# Binding an exposed helix of a bacterial DUF304 protein

A leucine on the open face of a helix, one turn from a glutamate, marked the binding site on the target, a bacterial DUF304 domain-containing protein. A minibinder of 69 residues was modelled against this site. All structures and effects on binding described here were predicted by computation, and none was measured.

Target sequence: MRSLPFYMDDLNGGFMKLEGILRVEKEKLYLEFQKTDAILETYKSDVKEIEIDISEISMMEYKKGLFSSKLTIHAKRAITFQDLPGNGLTERVLKVKKKHREIAASISSNINLALSERRLNELNGDDE

Starting binder sequence: SSPKEAERLRKLRENIAFKNRILRTIAKAKRLIAESTSGVKRAELEALLAFFQNLAAPTIATIESLEAQ

Folding the sequences together gives this model.
């Protein structure tokens, strides 16, 4: 199972945070998430889900950190992230707790391999 | 076997499958490089091959670590 709990802090100047689950199935990323206020956790948005086709992704980046790890999704176009909160134009940083490092690294490796396989196949077709 | 041993074997199986996928892709990339007639296309294929090879190394290291436990 490739489900990854993640969070984002530093939303709306640090007053909002986001918690969610990234699920990867058959070259699609599904992100299910909910925003909450960072102060008393009394406000919670509706749970939202978005789908990102792998064709919209330029690369995945995994960085192990001292307190948490980061899985960054890099998109080809900014519109890919129009419904996902975040500060980047074409990137979104998913923070993960240490206990989920292995899952995060695996997702990064699997998606980057799939992207490279697609490019290899495109180059095969171009030779014809 | 114990839950810890079962987890080790699951990880091992998953990493071996991932390695085999990478090796098949490496073989395909090498074939396409050998067949390539475009310098620009060959250069991109060689960059992809390097990426696959760099991905394979840590996967193999992980397999070796799991086998040594």
């Amino acid at each position: 199972m490739r489900s990854l709990p993640f969070y984002m802090d530093d939303l709306n100047g640090g007053f909002m945070k986001l918690e969610g689950i990234l699920r990867v199935e058959k070259e699609k990323l599904y992100l299910e998430f909910q925003k909450t206020d960072a102060i008393l956790e009394t406000y919670k948005s509706d749970v939202k889900e978005i789908e990102i086709d792998i064709s919209e992704i330029s690369m995945m980046e995994y960085k192990k950190g001292l307190f948490s790890s980061k899985l960054t999704i890099h998109a080809k176009r900014a519109i890919t992230f129009q419904d996902l909160p975040g500060n980047g134009l074409t990137e979104r940083v998913l923070k993960v707790k240490k206990k989920h490092r292995e899952i995060a690294a695996s997702i990064s490796s699997n998606i980057n391999l799939a992207l490279s396989e697609r490019r290899l196949n495109e180059l095969n077709g171009d030779d014809e | 076997s114990s839950p810890k041993e079962a987890e080790r074997l699951r990880k091992l199986r998953e990493n071996i499958a991932f390695k085999n996928r990478i090796l098949r892709t490496i073989a395909k990339a090498k074939r396409l490089i050998a067949e390539s007639t475009s310098g620009v296309k060959r250069a991109e294929l060689e960059a992809l091959l390097a990426f696959f090879q760099n991905l394979a190394a840590p996967t193999i290291a992980t397999i070796e670590s799991l086998e040594a436990q």

That leucine was target L113, and the glutamate was E117. Along with L120 and L123, they formed a strip that met two binder helices. The first helix presented F18, R21, I22, T25, K28, A29 and L32, and the second presented K41, E44, L45, L48, F51, F52 and L55. Residues numbered above 100 always belong to the target. Every mutation was made in the binder and judged against the working design, meaning the best design up to that point.

## The first helix along the leucine strip

K28Y was predicted to improve binding. The original lysine, on the first helix, lay against target L120 and formed a hydrogen bond with N121. Tyrosine preserved both interactions and added a hydrogen bond to N124. Its ring and hydroxyl probably suited a patch where a leucine sat beside polar amides. This variant became the working design.

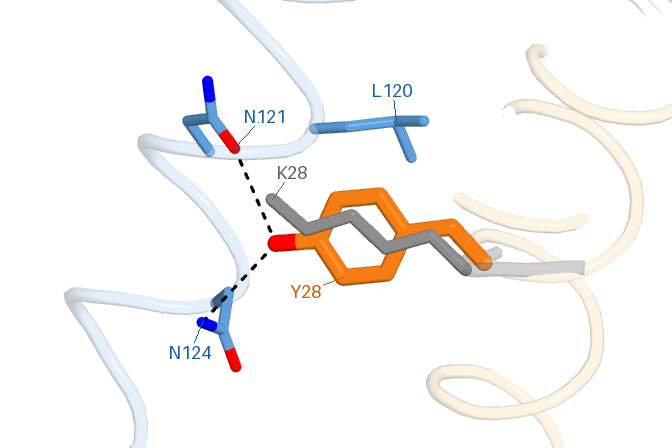
K28Y beside target L120, N121 and N124, with the old side chain in gray, the new one in orange and target residues in blue. These views use one predicted model apiece and draw its polar contacts as dashes; a bond that most other predictions lack is treated as absent in the text.

The F18M/Y28N design was predicted to bind far worse. Binder F18 had covered target S109, N110 and L113, while Y28 had engaged L120, N121 and N124. The variant could not be placed reliably on the target, so its contacts were unknown. Losing aromatic surface at both ends of the strip was a plausible cause, but neither mutation could be blamed alone. Both were dropped.

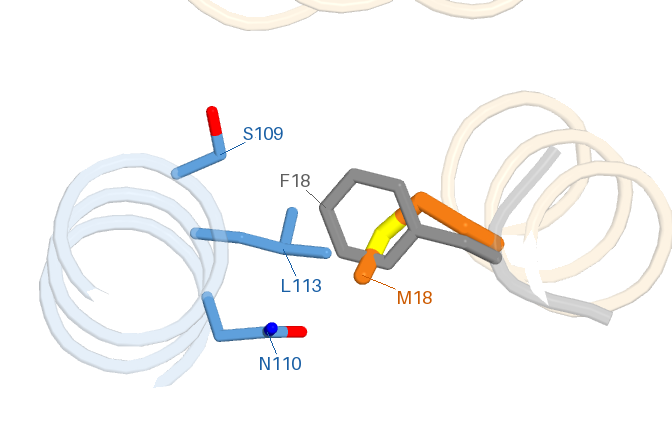
F18M with target S109, N110 and L113.

R21Y was predicted to impair binding severely. Arginine had done two jobs on the first helix, resting against target L113 and forming a salt bridge with E117. No dependable binding arrangement emerged with tyrosine. A rigid, neutral ring was probably a poor substitute for a flexible chain with a positive tip, and R21 stayed.

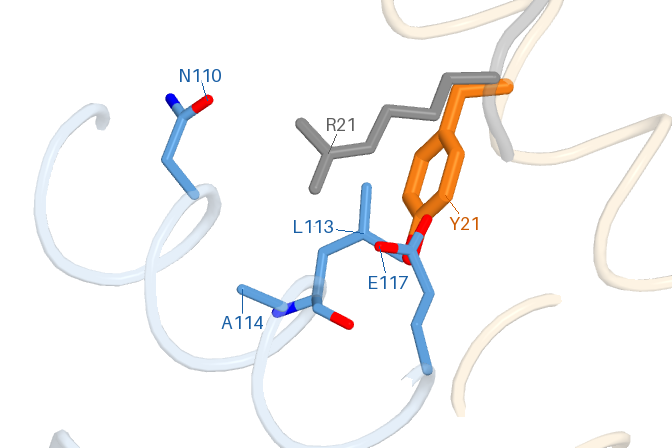
R21Y laid onto the earlier design's pose, near target N110, L113, A114 and E117.

With T25Y/L45P, one mutation in each helix, the binder was predicted to bind much worse. T25 had hydrogen-bonded to target E117, and L45 had touched L123. The new complex was too uncertain to interpret. Proline lacks the backbone hydrogen that a helix uses for bonding and may have distorted the second helix, although the bulky tyrosine could also have contributed. Neither was kept.

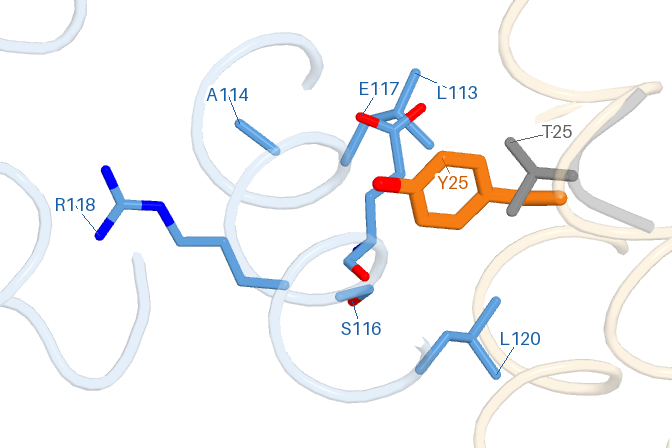
T25Y superimposed on the earlier design's pose, with target residues including L113, E117 and L120.

## The second helix and its partners

L55K was predicted to impair binding greatly. In the working design, this second-helix leucine lay against target S109 and L113. The lysine variant had no trustworthy placement. One likely difficulty was bringing a charge, which prefers water, up to the hydrophobic surface of L113. Leucine was retained.

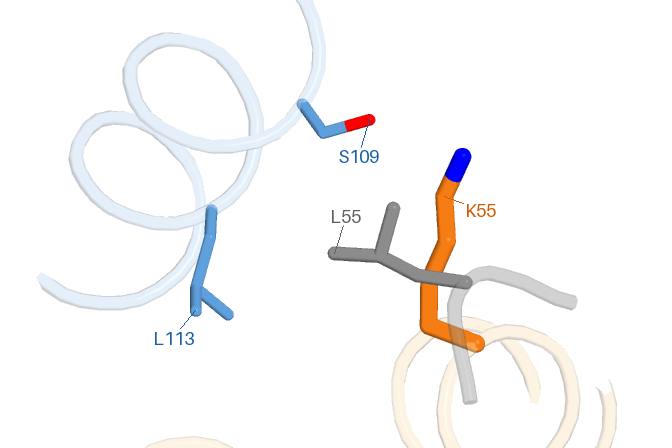
L55K next to target S109 and L113.

The design carrying F52Y was predicted to bind far worse. Phenylalanine had occupied the middle of the interface, against target L113, S116 and L120. Tyrosine maintained that packing and added hydrogen bonds to the side chain and backbone of S116, so the contacts alone did not explain the loss. Stripping water from the hydroxyl and fitting it into a tight space may have cost more than the bonds returned. F52 remained.

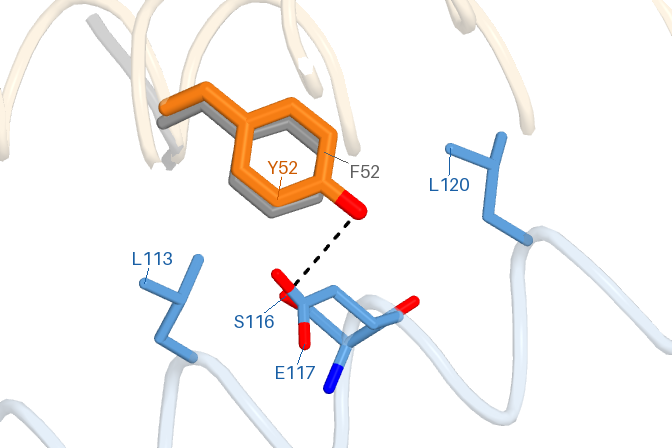
F52Y among target L113, S116, E117 and L120.

K41R, near the start of the second helix, was predicted to impair binding. Lysine had hydrogen-bonded to the backbone of target L123, packed against that residue and formed a salt bridge with D127. Arginine retained only the backbone bond, although binder Y28 gained packing against N124. The broader arginine tip may have fitted this end of the site less well despite its identical charge, and it was not adopted.

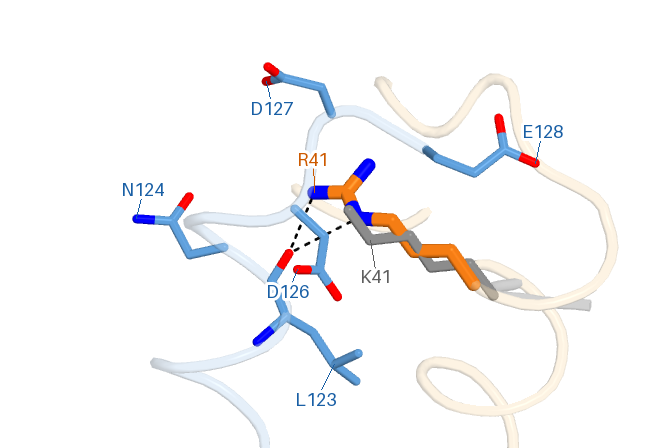
K41R with target L123, N124, D126, D127 and E128.

## Around target E117

The I22L/T25Y design was predicted to bind worse. At position 22, leucine touched target L113 as isoleucine had. At position 25, tyrosine exchanged the threonine's hydrogen bond to E117 for packing against E117 and L120. Both designs containing T25Y had now fared poorly, which cast suspicion on a large ring here, but neither tested it alone. The pair was set aside.

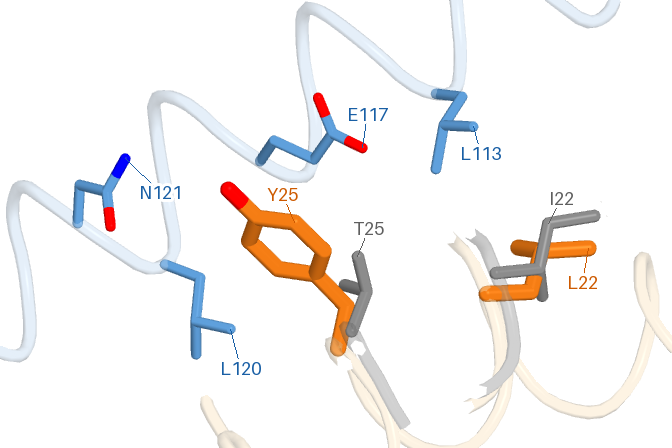
I22L/T25Y facing target L113, E117, L120 and N121.

R21L/Y28D was predicted to impair binding sharply. It removed the charge that had paired with target E117 and the ring that had rested on L120 while its hydroxyl bonded to N121 and N124. The variant gave no credible bound structure. Either loss could have mattered, and the working design kept both R21 and Y28.

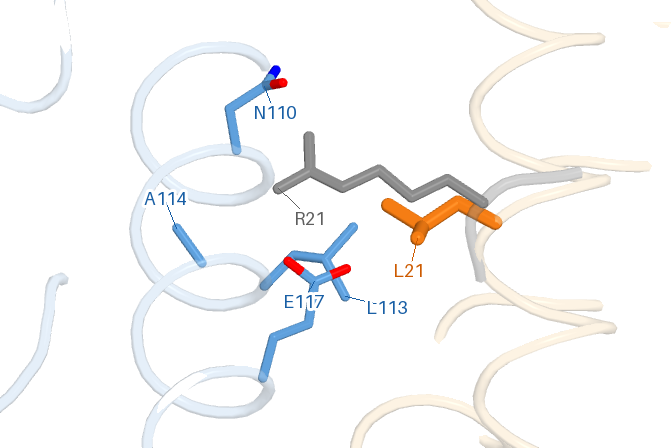
R21L placed on the earlier design's pose, beside target N110, L113, A114 and E117.

With R21Q alone, the binder was predicted to bind worse. Glutamine still lay against target L113 and still reached E117, but through a neutral hydrogen bond in place of the salt bridge. The penalty was smaller than with tyrosine, suggesting that a flexible polar chain did part of arginine's job and that the positive charge added something more. Arginine again stayed.

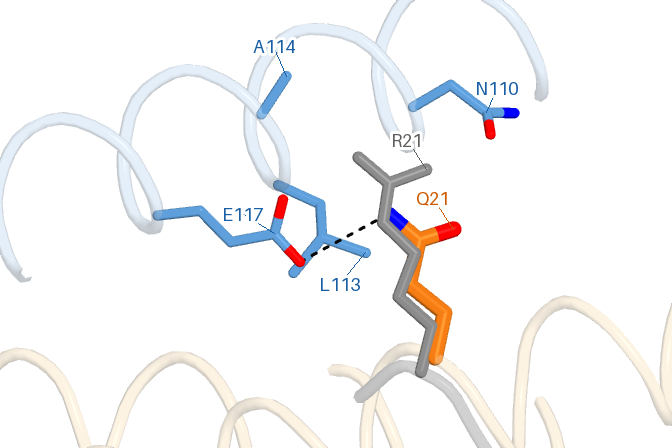
R21Q near target N110, L113, A114 and E117.

## The periphery and the aromatic contacts

P58E, farther along the second helix, was predicted to improve binding. Neither proline nor glutamate made lasting contact with the target. Elsewhere, however, binder F51 gained packing against L113, and F52 against E117. Removing a proline may have made the helix more regular and seated those rings better. The mutation joined K28Y in the working design.

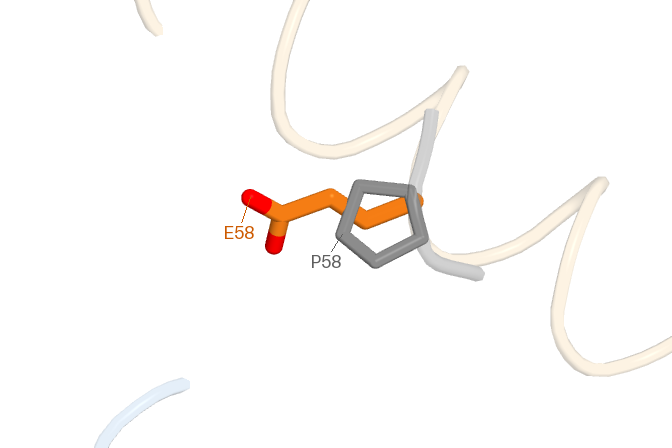
P58E, with no target residue close enough to be drawn.

The F51H design was predicted to bind much worse. Phenylalanine had spread from the second helix across target N112, L113 and S116, whereas the histidine variant could not be positioned with any certainty. Its smaller, more polar ring may have covered this patch poorly, with no other mutation present to compensate. It was discarded.

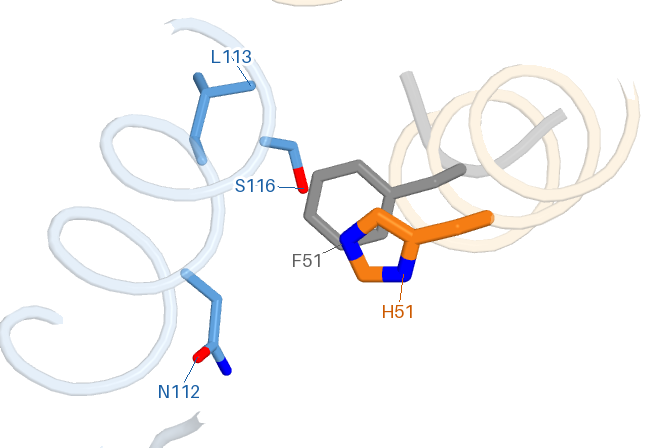
F51H beside target N112, L113 and S116.

E44W was predicted to impair binding severely. This second-helix glutamate had formed a salt bridge with target R119 while leaning against L123. Where the tryptophan variant sat remained unresolved. It could not make the same charge pair and introduced considerable bulk, either of which might explain the result. E44 was kept.

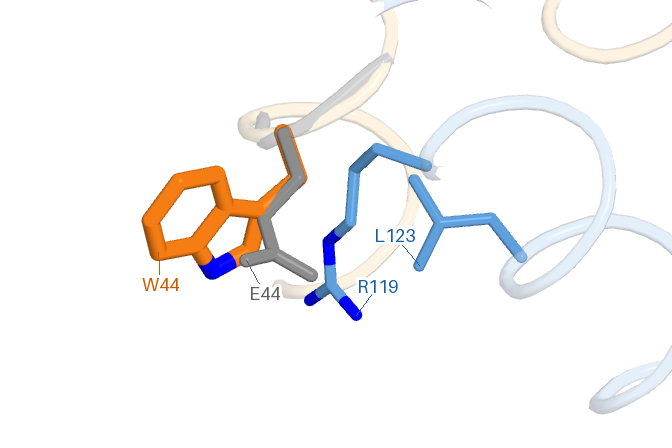
E44W laid over the earlier design's pose, with target R119 and L123.

With F52R, the design was predicted to bind far worse. Arginine still packed against target S116, E117 and L120 and added a hydrogen bond to S116, but the contact with L113 disappeared. Binder T25 also lost its hydrogen bond to E117. As with tyrosine, a new bond to S116 accompanied a large loss, suggesting that this central position favored a wholly nonpolar side chain. Phenylalanine stayed.

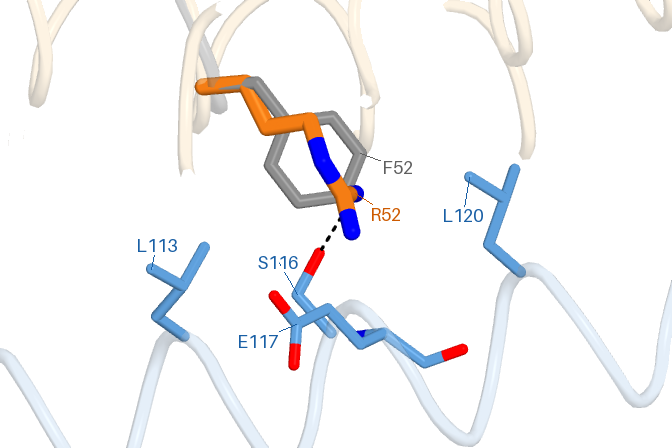
F52R surrounded by target L113, S116, E117 and L120.

Y28W, back on the first helix, was predicted to impair binding greatly. Tyrosine had by now been packing against target L120 and N124 and hydrogen-bonding to N121 and N124. No reliable complex was obtained with tryptophan. Aromatic character alone was apparently insufficient, and the size of tyrosine and the position of its hydroxyl probably mattered. Y28 was retained.

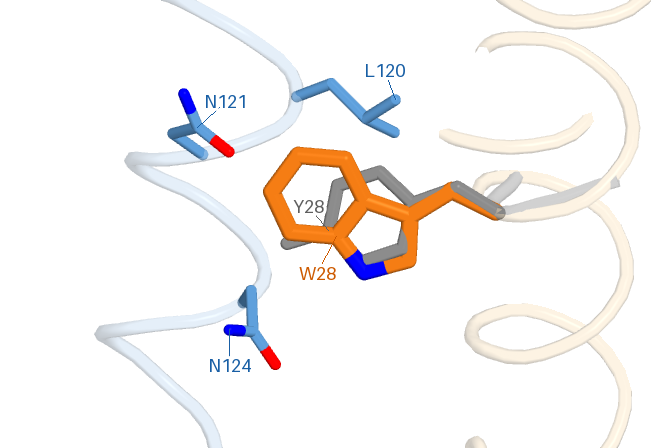
Y28W overlaid on the earlier design's pose, near target L120, N121 and N124.

## The middle and ends of the strip

The T25D/L32I design was predicted to bind better. Isoleucine at position 32 touched target L120 and N124, just as leucine had. Aspartate at position 25 gave up the hydrogen bond to E117 and packed against that residue, bringing negative charges together. Binder K41 also lost its packing and salt bridge with D127. These contacts did not explain the gain, since like charges ordinarily repel. Both mutations entered the working design.

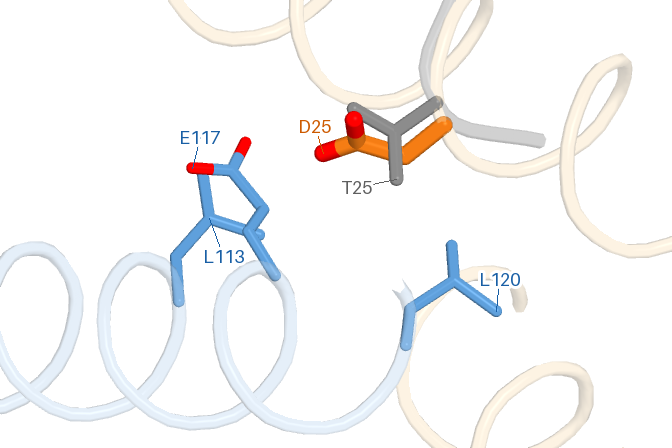
T25D with target L113, E117 and L120.

F18W/F51Q was predicted to leave binding about the same. Tryptophan covered target S109, N110 and L113 as F18 had, while glutamine replaced the packing of F51 with a hydrogen bond to S116. Binder I22 and L55 lost touch with L113, and binder E7 came near the similarly charged E102. The larger ring at 18 might have offset a loss at 51, or glutamine might simply have been better tolerated than histidine. The pair was not carried forward.

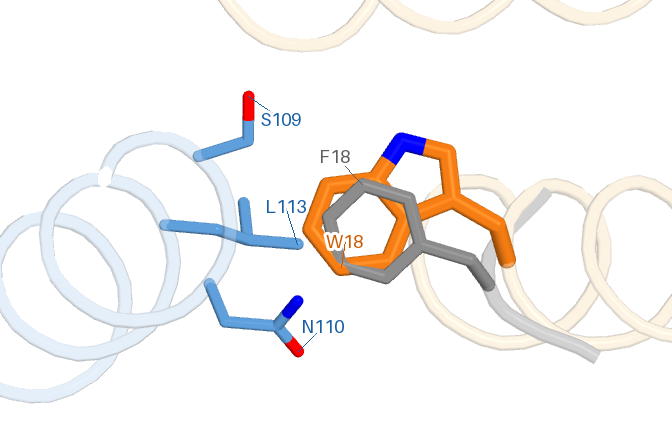
F18W against target S109, N110 and L113.

I32L, which restored the original leucine, was predicted to leave binding essentially unchanged. Either side chain rested on target L120 and N124. Binder K41 recovered its packing and salt bridge with D127 without evident benefit, so that bridge was probably not decisive. Because this design still carried D25, the comparison pointed to T25D as the source of the earlier gain. The working design kept I32.

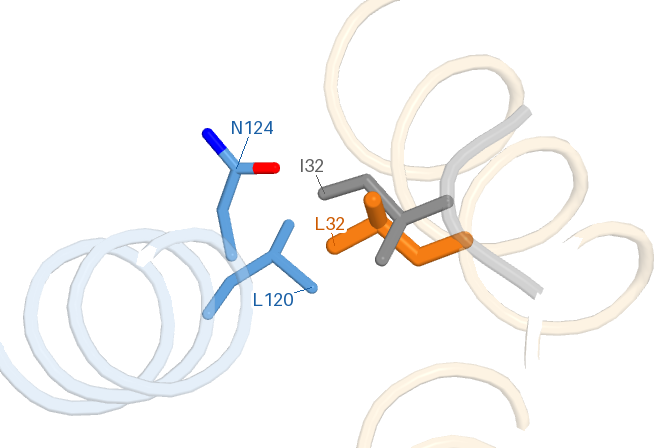
I32L beside target L120 and N124.

## The interface as a whole

The best design overall carried T25D/K28Y/L32I/P58E and was predicted to bind far better than the starting binder.

Final binder sequence: SSPKEAERLRKLRENIAFKNRILRDIAYAKRIIAESTSGVKRAELEALLAFFQNLAAETIATIESLEAQ

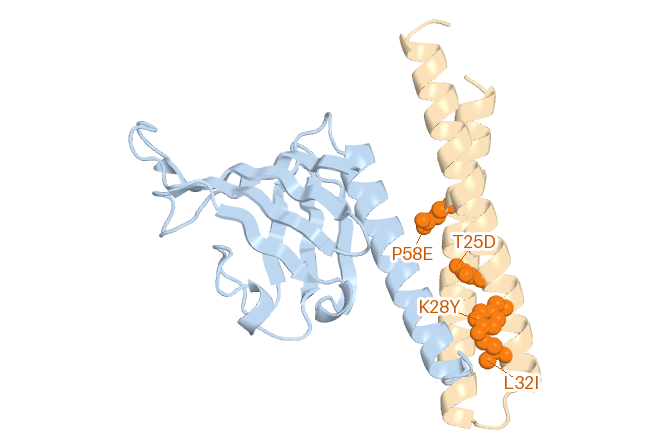
The final complex, with the target in pale blue, the binder in pale orange and side chains that differ from the start as orange spheres.

The predictions favored a nonpolar cover for the target's leucine strip. Binder F18, I22, F51, F52 and L55 gathered around L113, while A29, I32, L45 and L48 continued the cover toward L120 and L123. Position 52 did best with phenylalanine, and position 32 accepted leucine or isoleucine. Positions 18 and 51 tolerated tryptophan and glutamine when these came together.

Around that core, the predictions favored arginine at 21 for target E117, tyrosine at 28 for L120 and N124, glutamate at 44 for R119, and lysine at 41 for L123. Binder K11 and E14 formed outlying salt bridges with target E102 and target R2, respectively, though their value was untested. Glutamate was preferred to proline at 58, away from the target, and aspartate appeared to be preferred at 25 for reasons the contacts did not reveal.

The predictions argued against a hydroxyl or positive charge at 52, lysine at 55, histidine at 51, tryptophan at 28 or 44, and loss of the charge at 21. At the center of this site, they favored keeping nonpolar packing over adding a hydrogen bond from position 52 to target S116.